# Fitting a helical minibinder to Csm3

How does a binder hold on to a surface made largely of basic side chains and glycine-rich loops? This site on Csm3, an RNA-cleaving CRISPR subunit from Bacteroidota, offers only scattered nonpolar patches. Its lysines and arginines can pair with carboxylates at their tips or support aromatic rings along their stems. Its loops mostly present backbone, whose hydrogen bonds require a partner at a suitable distance and angle. The binder, a 63-residue minibinder, meets this mixture with two helices and the loop between them.

Target sequence: MTTTRLKKKVVYTGTIILKTGLHIGGTNAALNIGGPDKFVVRNPLTNIPYIPGSSLKGKLRCLVELANGESNEGKPSNNPQSKAGALFGTAGDSESNHASRLIVRDAVMATQNDDENELKIFGLKRSDIPDFSNTDLPFTESKTEVNIDRITAKANPRTFERVPAGAFFKLEMILNIFEGEDENSLRGTLNQGITLLHDDYLGGNGSRGYGQVGIKIIKEDEKTY

Starting binder sequence: ESPEELYDRLYDEFEEEFYEAKEEVKEENDYDDGEDTKEEIYYLYAYYYFKFQRKYEEELEEQ

The two are predicted to dock like this:
């Protein structure tokens, strides 16, 4: 029986760089509510785009489960003994819950207004940061994807807001390792997810080339308890 | 059917499947913490988009 004693905490600090434009919108994009979701998620106070930690975490889990043959017909696996279940947790009211060992914080886009010392913490220099002053929208570009309506033969443009390629997001992840747990397996599963993501995409319109990213971890701070 | 028309048809199907799956999850987990529910929604998005891509590639190859 694994105790509830925290043994170690690993704080990963780094960046997500966009190799192609990124669209992460609201989850209601699928329906007849006046069209697809066209806008990226932003902090409402700053208007700065961010990658929700839950979005990155959900994608990582999906990739790991698909790669390991652990997918459960479109539902996250409920097996706490699987690689994905051990790292990302098992949700719901199964006989034994397994709380997530990984916390993925919201990754806020770096801007030229950020403090230089803060940028350095994430491995960035102000000179790395794009100038967003001439973008179509605050910090983003607009890209129209056009289709012909199958019934009316009318053009049906879908305009997607994208964070442009070259943008950096400030990444922080926290891995909690409890007494009796296999640290190498937990770290290995996280690394597997990151590797899979590099060969895939984040967000929407991946088959149209959106959301190719690079993740760079520049620091791993360990605290043992 | 052109590759663009095929893409759009299958994209619309993906959106419908994702919406149905999302509504089902929301109904089953009305009382869950928001973070876990949000993560599961993004997981569903990733999964159904993967299904759509594979279907598009397969049907395109058969044309």
């Amino acid at each position: 029986m694994t105790t509830t004693r925290l043994k170690k905490k690993v704080v990963y600090t780094g960046t997500i760089i966009l190799k192609t434009g990124l669209h992460i919108g609201g989850t209601n994009a699928a329906l007849n509510i006046g069209g697809p979701d066209k806008f990226v998620v932003r902090n409402p106070l700053t208007n700065i785009p961010y990658i929700p930690g839950s979005s990155l975490k959900g994608k990582l889990r999906c990739l790991v489960e698909l790669a390991n043959g652990e997918s459960n017909e479109g539902k996250p696996s409920n097996n706490p003994q699987s690689k994905a279940g051990a790292l990302f947790g098992t949700a719901g009211d199964s006989e034994s819950n397994h709380a997530s060992r990984l916390i993925v914080r919201d990754a806020v886009m770096a801007t030229q207004n950020d403090d230089e010392n803060e940028l350095k913490i994430f491995g960035l220099k102000r000179s790395d940061i794009p100038d967003f002053s001439n973008t179509d929208l605050p910090f983003t570009e607009s890209k129209t994807e056009v289709n012909i309506d199958r019934i009316t033969a009318k053009a049906n443009p879908r305009t997607f807001e994208r964070v442009p390629a070259g943008a950096f997001f400030k990444l922080e992840m926290i891995l909690n390792i409890f007494e009796g747990e296999d640290e190498n397996s937990l770290r290995g599963t996280l690394n597997q997810g990151i590797t899979l993501l590099h060969d895939d995409y984040l967000g929407g319109n991946g088959s149209r080339g959106y959301g190719q990213v690079g993740i760079k971890i520049i620091k791993e701070d360990e605290k043992t308890y | 059917e052109s590759p663009e028309e095929l893409y759009d048809r299958l994209y619309d199907e993906f959106e419908e499947e994702f919406y149905e799956a999302k509504e089902e999850v929301k109904e089953e987990n009305d009382y869950d913490d928001g973070e876990d529910t949000k993560e599961e929604i993004y997981y569903l998005y990733a999964y159904y988009y993967f299904k759509f891509q594979r279907k598009y590639e397969e049907e395109l190859e058969e044309q």

All structures here are predicted, and designs are ranked by a computational score, not by experiment. Each variant is made from the best design so far and compared with it. In the close-ups, the old side chain is gray, the new one orange and the target's residues blue.

## The contact face of the second helix

Replacing the binder's Tyr49 with arginine ranked worse. The tyrosine lay against target Tyr201, Asn205 and Gly206, with hydrogen bonds to Ser207 and the Gly206 backbone. The arginine variant had no confident pose, so its contacts are unknown. A positive charge may be a poor match for the backbone NH groups of this loop.

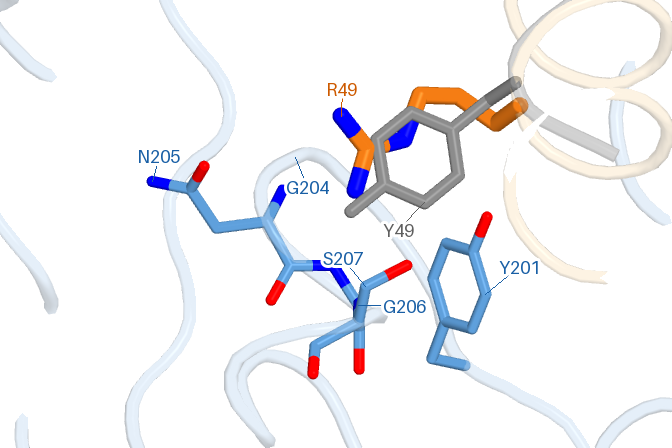
Tyrosine and arginine at binder position 49, with target Tyr201 and Gly204 through Ser207. In every panel, a dashed line is a polar contact in that particular model; only those that persist from model to model count as bonds in the text.

Changing binder Lys38 to methionine also ranked worse. The lysine only grazed target Ser54, yet the variant could not be placed with confidence. Methionine keeps a long, flexible chain while removing the charge, but so slight a contact does not explain the result.

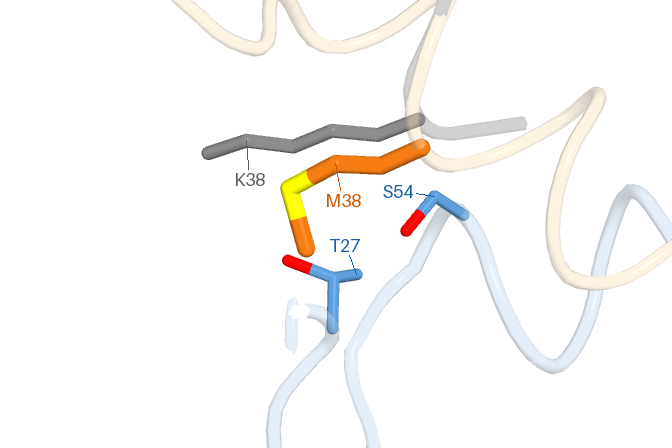
Lysine and methionine at binder position 38, with target Thr27 and Ser54.

Glycine in place of binder Glu39 ranked far worse. The glutamate packed against target Ser54 and Lys57 and formed a salt bridge with the lysine, whereas the variant gave no reliable pose. Glycine removes the side chain and also tends to destabilize helices, so either effect could contribute.

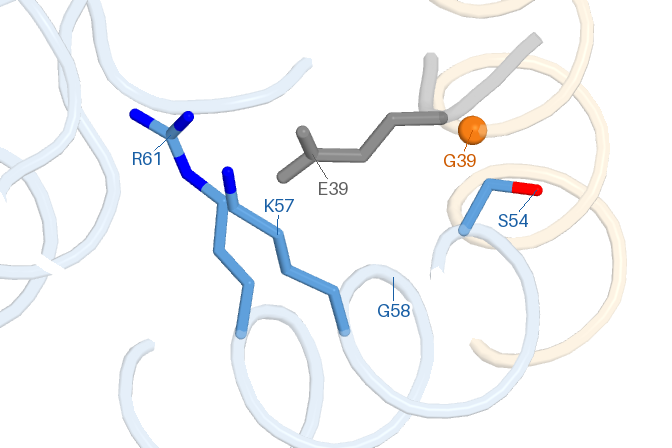
Glutamate and glycine at binder position 39, with target Ser54, Lys57, Gly58 and Arg61.

Exchanging binder Tyr43 for valine ranked worse. The ring rested among target Arg61, Cys62, Glu65, Lys75 and Pro76, and the tyrosine hydrogen-bonded to Glu65 and the Lys75 backbone, linking a target helix to a loop. No confident pose emerged with valine, which is probably too short for that space and has no hydroxyl.

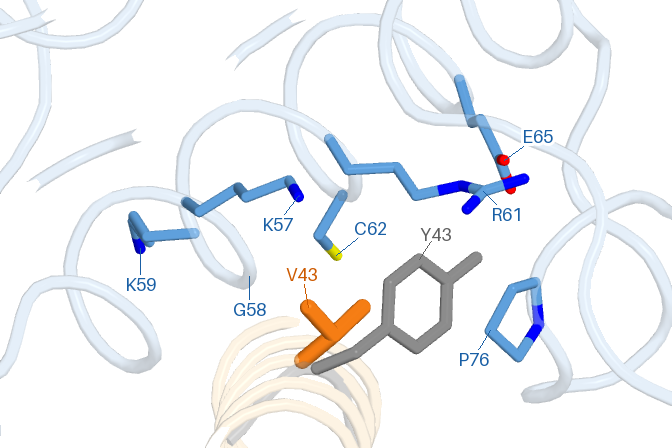
Valine at binder position 43, with the variant laid onto the earlier design's pose.

## The edge of the first helix

Turning binder Arg9 into tryptophan ranked far worse. The arginine packed on target Arg150, and the variant had no dependable placement. Removing a positive charge beside another might look helpful, and the contacts do not reveal why the bulky indole fared so poorly.

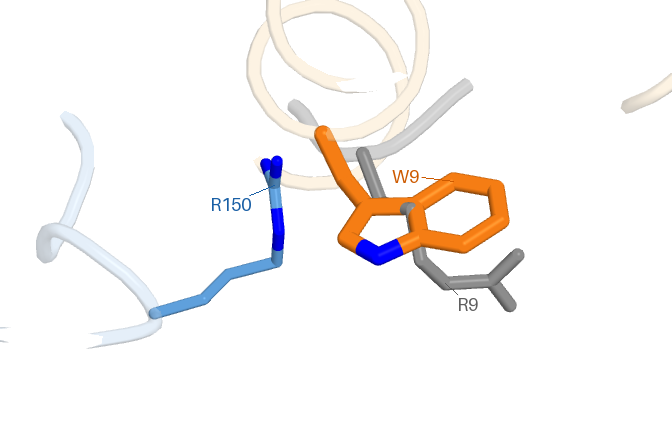
Tryptophan at binder position 9, laid onto the earlier design's pose, with target Arg150.

## The glycine-rich loop and the surface around target Glu65

Leucine at binder position 49 ranked about the same as tyrosine, leaving the best design unchanged. It kept the packing on target Tyr201 but gave up the hydrogen bonds to Gly206 and Ser207, and binder Gln53 lost its bond to Tyr201. Meanwhile binder Tyr11 gained a hydrogen bond to target Asn205, and binder Tyr43 and Leu44 met target Gly74. These gains may have offset the losses.

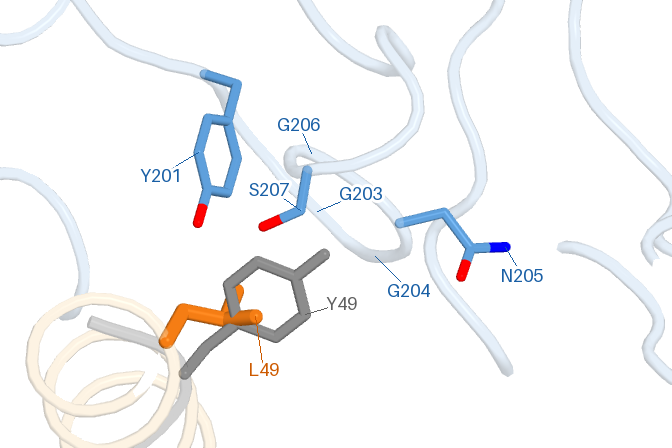
Tyrosine and leucine at binder position 49, with target Tyr201 and Gly203 through Ser207.

Substituting leucine for binder Tyr43 ranked far worse. The prediction yielded no confident pose to compare with the tyrosine's packing and hydrogen bonds around target Glu65 and Lys75. Nonpolar bulk alone seems insufficient here, although the same substitution was tolerated at position 49.

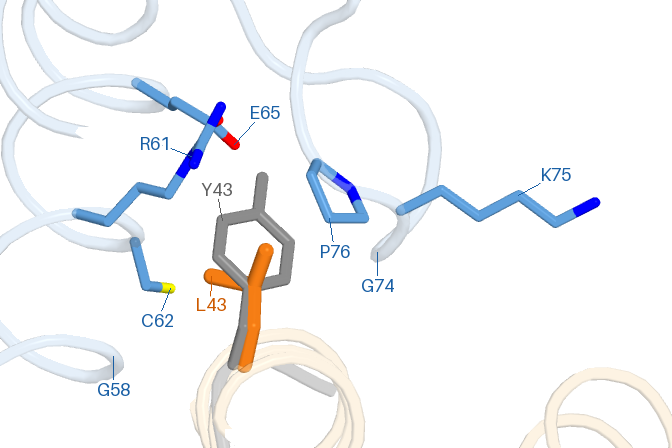
Tyrosine and leucine at binder position 43, with target residues including Glu65 and Lys75.

Changing binder Tyr49 to glutamate ranked better and became the running best. Glutamate still packed on target Tyr201 and bonded to the Gly206 backbone. It gave up the tyrosine's hydrogen bond to Ser207 but added bonds to Tyr201 and the Asn205 backbone, while binder Tyr43 picked up packing on target Gly74. Glycine-rich loops often cradle anions with their NH groups, which could explain why glutamate rose in rank where arginine fell.

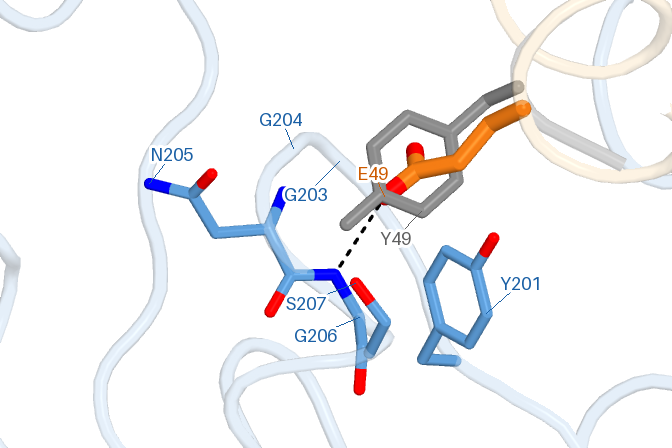
Tyrosine and glutamate at binder position 49, with target Tyr201 and Gly203 through Ser207.

Asparagine in place of binder Tyr43 ranked far worse. The tyrosine had spanned from target Gly58 and Glu65 across to Gly74 through Pro76, and the variant could not be positioned reliably. Asparagine can form hydrogen bonds but lacks the ring's reach and surface. Together with valine and leucine, it suggests that this spot needs broad packing and a polar tip in one side chain.

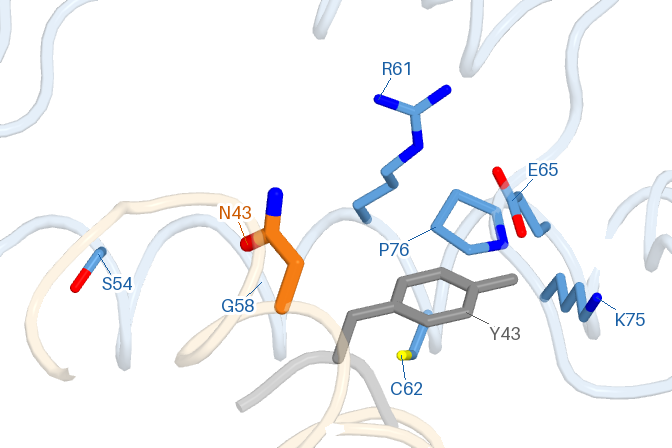
Tyrosine and asparagine at binder position 43, with target residues including Gly58, Glu65 and Pro76.

## Where both helices approach the glycine-rich loop

Converting binder Asp8 to asparagine ranked about the same. Both packed on target Asn147. The aspartate's hydrogen bond to the backbone of target Ile148 disappeared, while binder Arg9 gained packing on target Arg150. The charge at position 8 appears dispensable when the shape is kept.

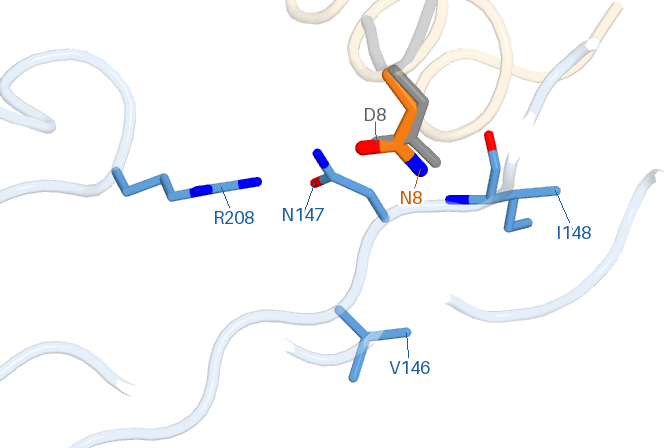
Aspartate and asparagine at binder position 8, with target Val146, Asn147, Ile148 and Arg208.

Replacing binder Glu49 with isoleucine ranked far worse. Packing on target Tyr201 survived, but the hydrogen bonds to that residue and to the Asn205 and Gly206 backbone did not. Binder Tyr42 also lost its bond to the backbone of target Gly25. Since leucine had matched tyrosine without such bonds, lost polarity may be only part of the cause, and isoleucine's branching close to the backbone may also fit poorly.

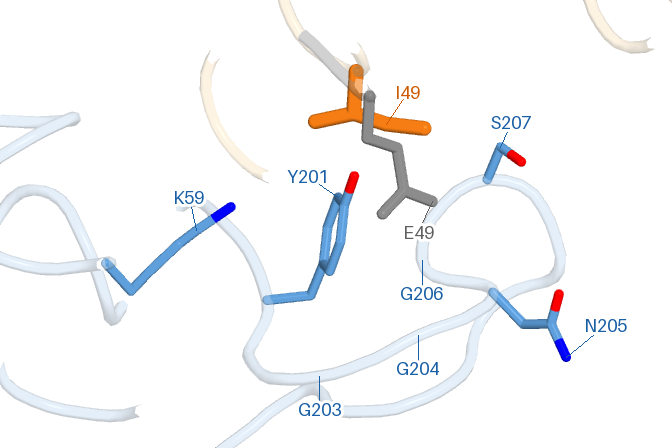
Glutamate and isoleucine at binder position 49, with target Lys59, Tyr201 and Gly203 through Ser207.

Swapping binder Tyr7 for asparagine ranked about the same. Ring packing on target Ser207 and Arg208 gave way to a hydrogen bond with Ser207, and binder Phe52 came to rest on that serine. Unlike Tyr43, this tyrosine can apparently be traded for a small polar residue.

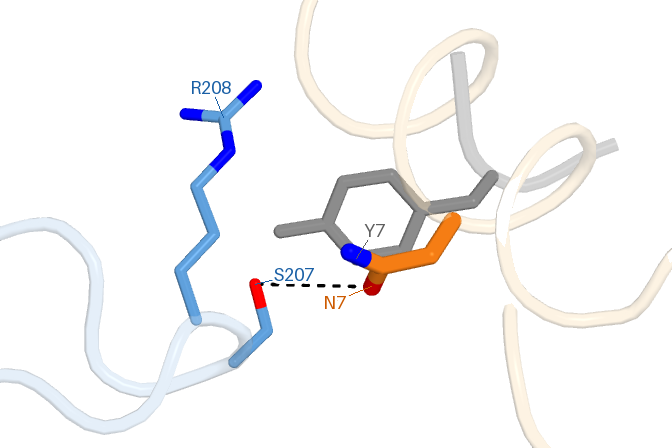
Tyrosine and asparagine at binder position 7, with target Ser207 and Arg208.

Changing binder Gln53 to aspartate ranked better and was carried forward. Glutamine packed on target Tyr201 and Ser207 but hydrogen-bonded only to the tyrosine, whereas aspartate bonded to both. A short carboxylate plausibly suits these hydroxyl-bearing residues, being a strong acceptor with little flexibility to give up.

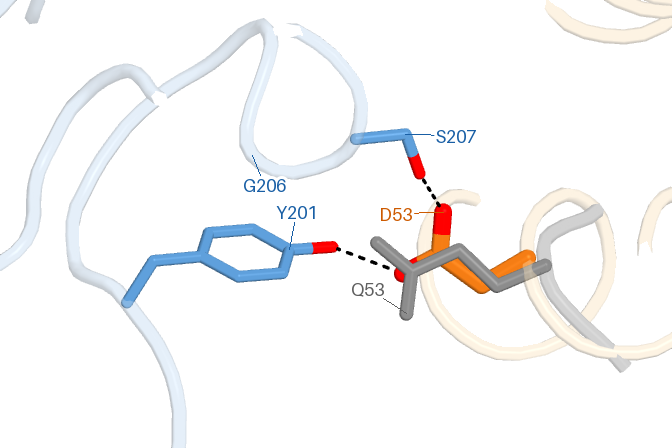
Glutamine and aspartate at binder position 53, with target Tyr201, Gly206 and Ser207.

## The flanks of the second helix

Isoleucine in place of binder Leu44 ranked better, giving a new running best. Leucine packed on target Gly74, which isoleucine barely touches. Elsewhere, binder Lys26 gained a hydrogen bond to the backbone of target Thr27, binder Lys38 packed on that threonine, and binder Glu40 met target Pro76. Binder Thr37 lost its backbone bond to target Ser54, and binder Tyr43 left Gly74. The local contact does not explain the rise, which may reflect a slight resettling of the whole binder.

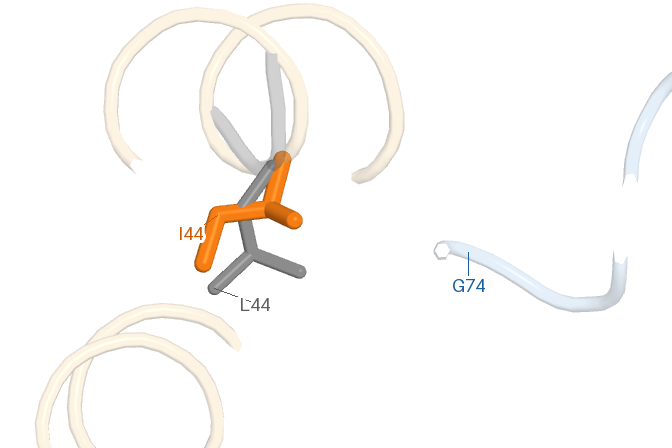
Leucine and isoleucine at binder position 44, with target Gly74.

Trimming binder Glu49 to alanine ranked about the same, so glutamate stayed. Alanine hardly reached target Tyr201, losing the packing on Gly204 and the backbone bonds to Asn205 and Gly206. Binder Asp53 took over a hydrogen bond to target Ser207 from binder Tyr7, which now packed there instead. Glutamate's bonds are thus not essential to the ranking in this background, perhaps because Asp53 holds the loop while alanine favors the helix and crowds nothing.

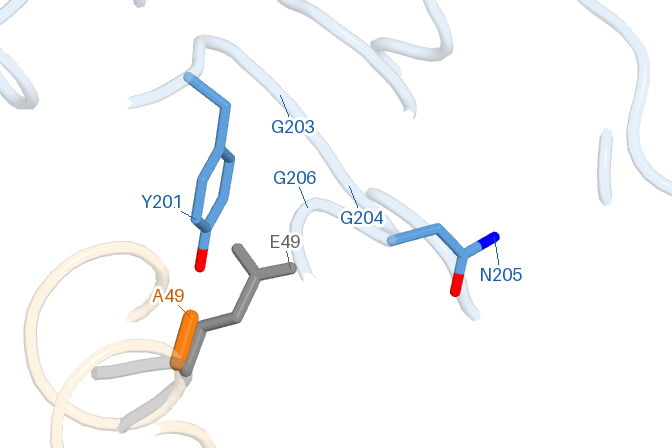
Glutamate and alanine at binder position 49, with target Tyr201 and Gly203 through Gly206.

## The salt bridges and the connecting loop

Replacing binder Tyr11 with asparagine ranked worse. The ring had packed on target Arg158, while asparagine lay against target Ile33. Binder Tyr7 also reached Ile33 and binder Glu15 met target Ala30 and Leu31, but the salt bridge from binder Asp12 to Arg158 was lost. So were the contacts of binder Lys26 and Tyr45 with target Thr27 and Gly204, respectively. The ring may help hold the arginine where the aspartate can pair with it.

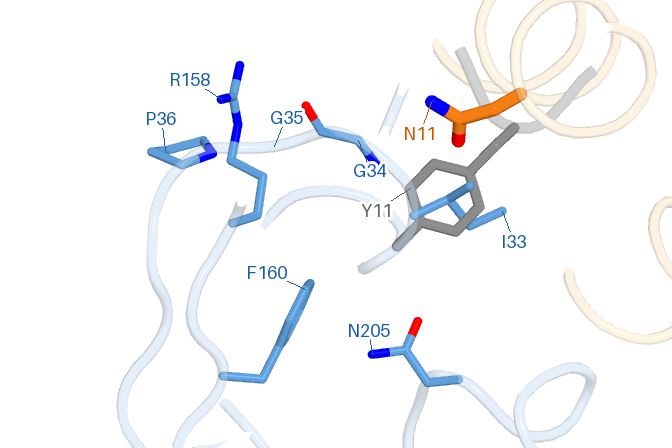
Tyrosine and asparagine at binder position 11, with target residues including Ile33 and Arg158.

Changing Asp33, in the binder's loop, to glutamine ranked about the same. Each hydrogen-bonded to target Asn28. An asparagine amide can partner either a carboxylate or another amide, which probably makes charge and exact length less important here.

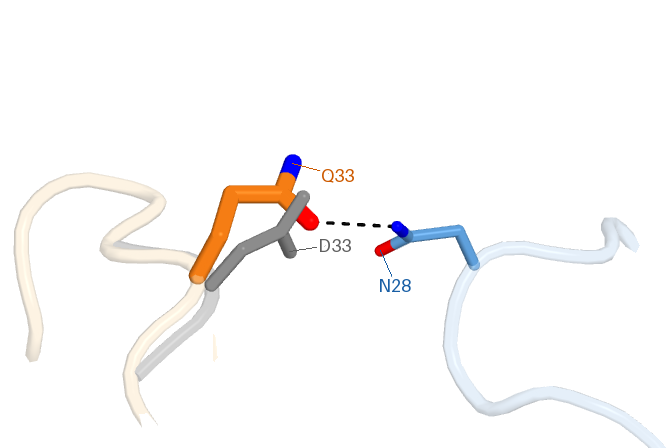
Aspartate and glutamine at binder position 33, with target Asn28.

Substituting asparagine for binder Glu39 ranked worse. It still packed on target Ser54 but lost both the packing and the salt bridge with Lys57. Binder Tyr47 also left target Leu66, and the hydrogen bond to target Ser207 passed from binder Tyr7 to Asp53. Read alongside the glycine variant, this suggests that glutamate's reach and charge matter, though neither edit separates them from its preference for helices.

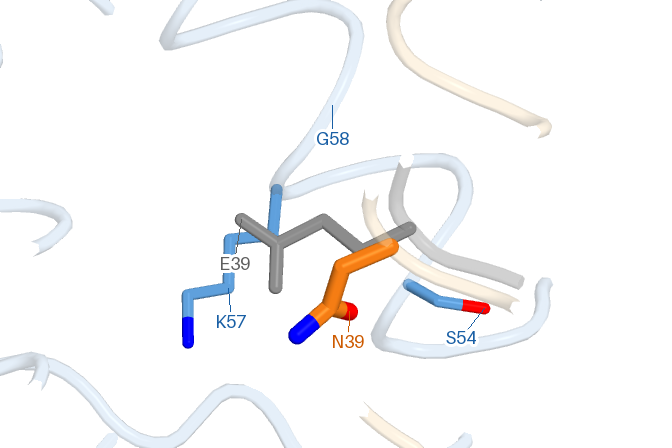
Glutamate and asparagine at binder position 39, with target Ser54, Lys57 and Gly58.

## The whole interface

The best design overall carries isoleucine at position 44, glutamate at 49 and aspartate at 53, and it ranked far better than the start.

Final binder sequence: ESPEELYDRLYDEFEEEFYEAKEEVKEENDYDDGEDTKEEIYYIYAYYEFKFDRKYEEELEEQ

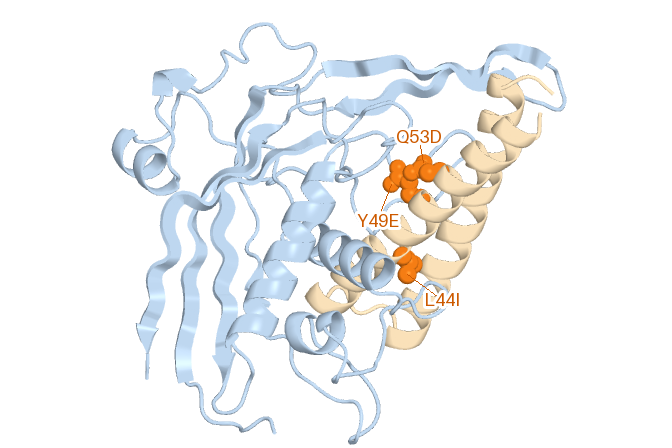
The final complex, with the target pale blue, the binder pale orange and the side chains that differ from the start as orange spheres.

The predictions favor a binder that combines aromatic rings with well-placed carboxylates. On the second helix, position 43 calls for tyrosine between target Glu65 and Lys75, and position 39 for glutamate reaching target Lys57. On the first, Tyr11 and Asp12 together engage target Arg158. Binder Tyr42, Ala46, Tyr47 and Phe50 supply further packing, though no edit tested them.

At the target's glycine-rich loop, the rankings favor aspartate at binder position 53 and glutamate at 49, with alanine a comparable choice at 49 once Asp53 and Ile44 are present. Isoleucine is preferred to leucine at 44, while positions 7, 8 and 33 tolerate the amides tried. The changes to avoid are arginine or isoleucine at 49, short neutral residues at 39, and loss of the ring at 11 or 43. Tryptophan at 9 and methionine at 38 are also disfavored, for reasons the contacts leave open.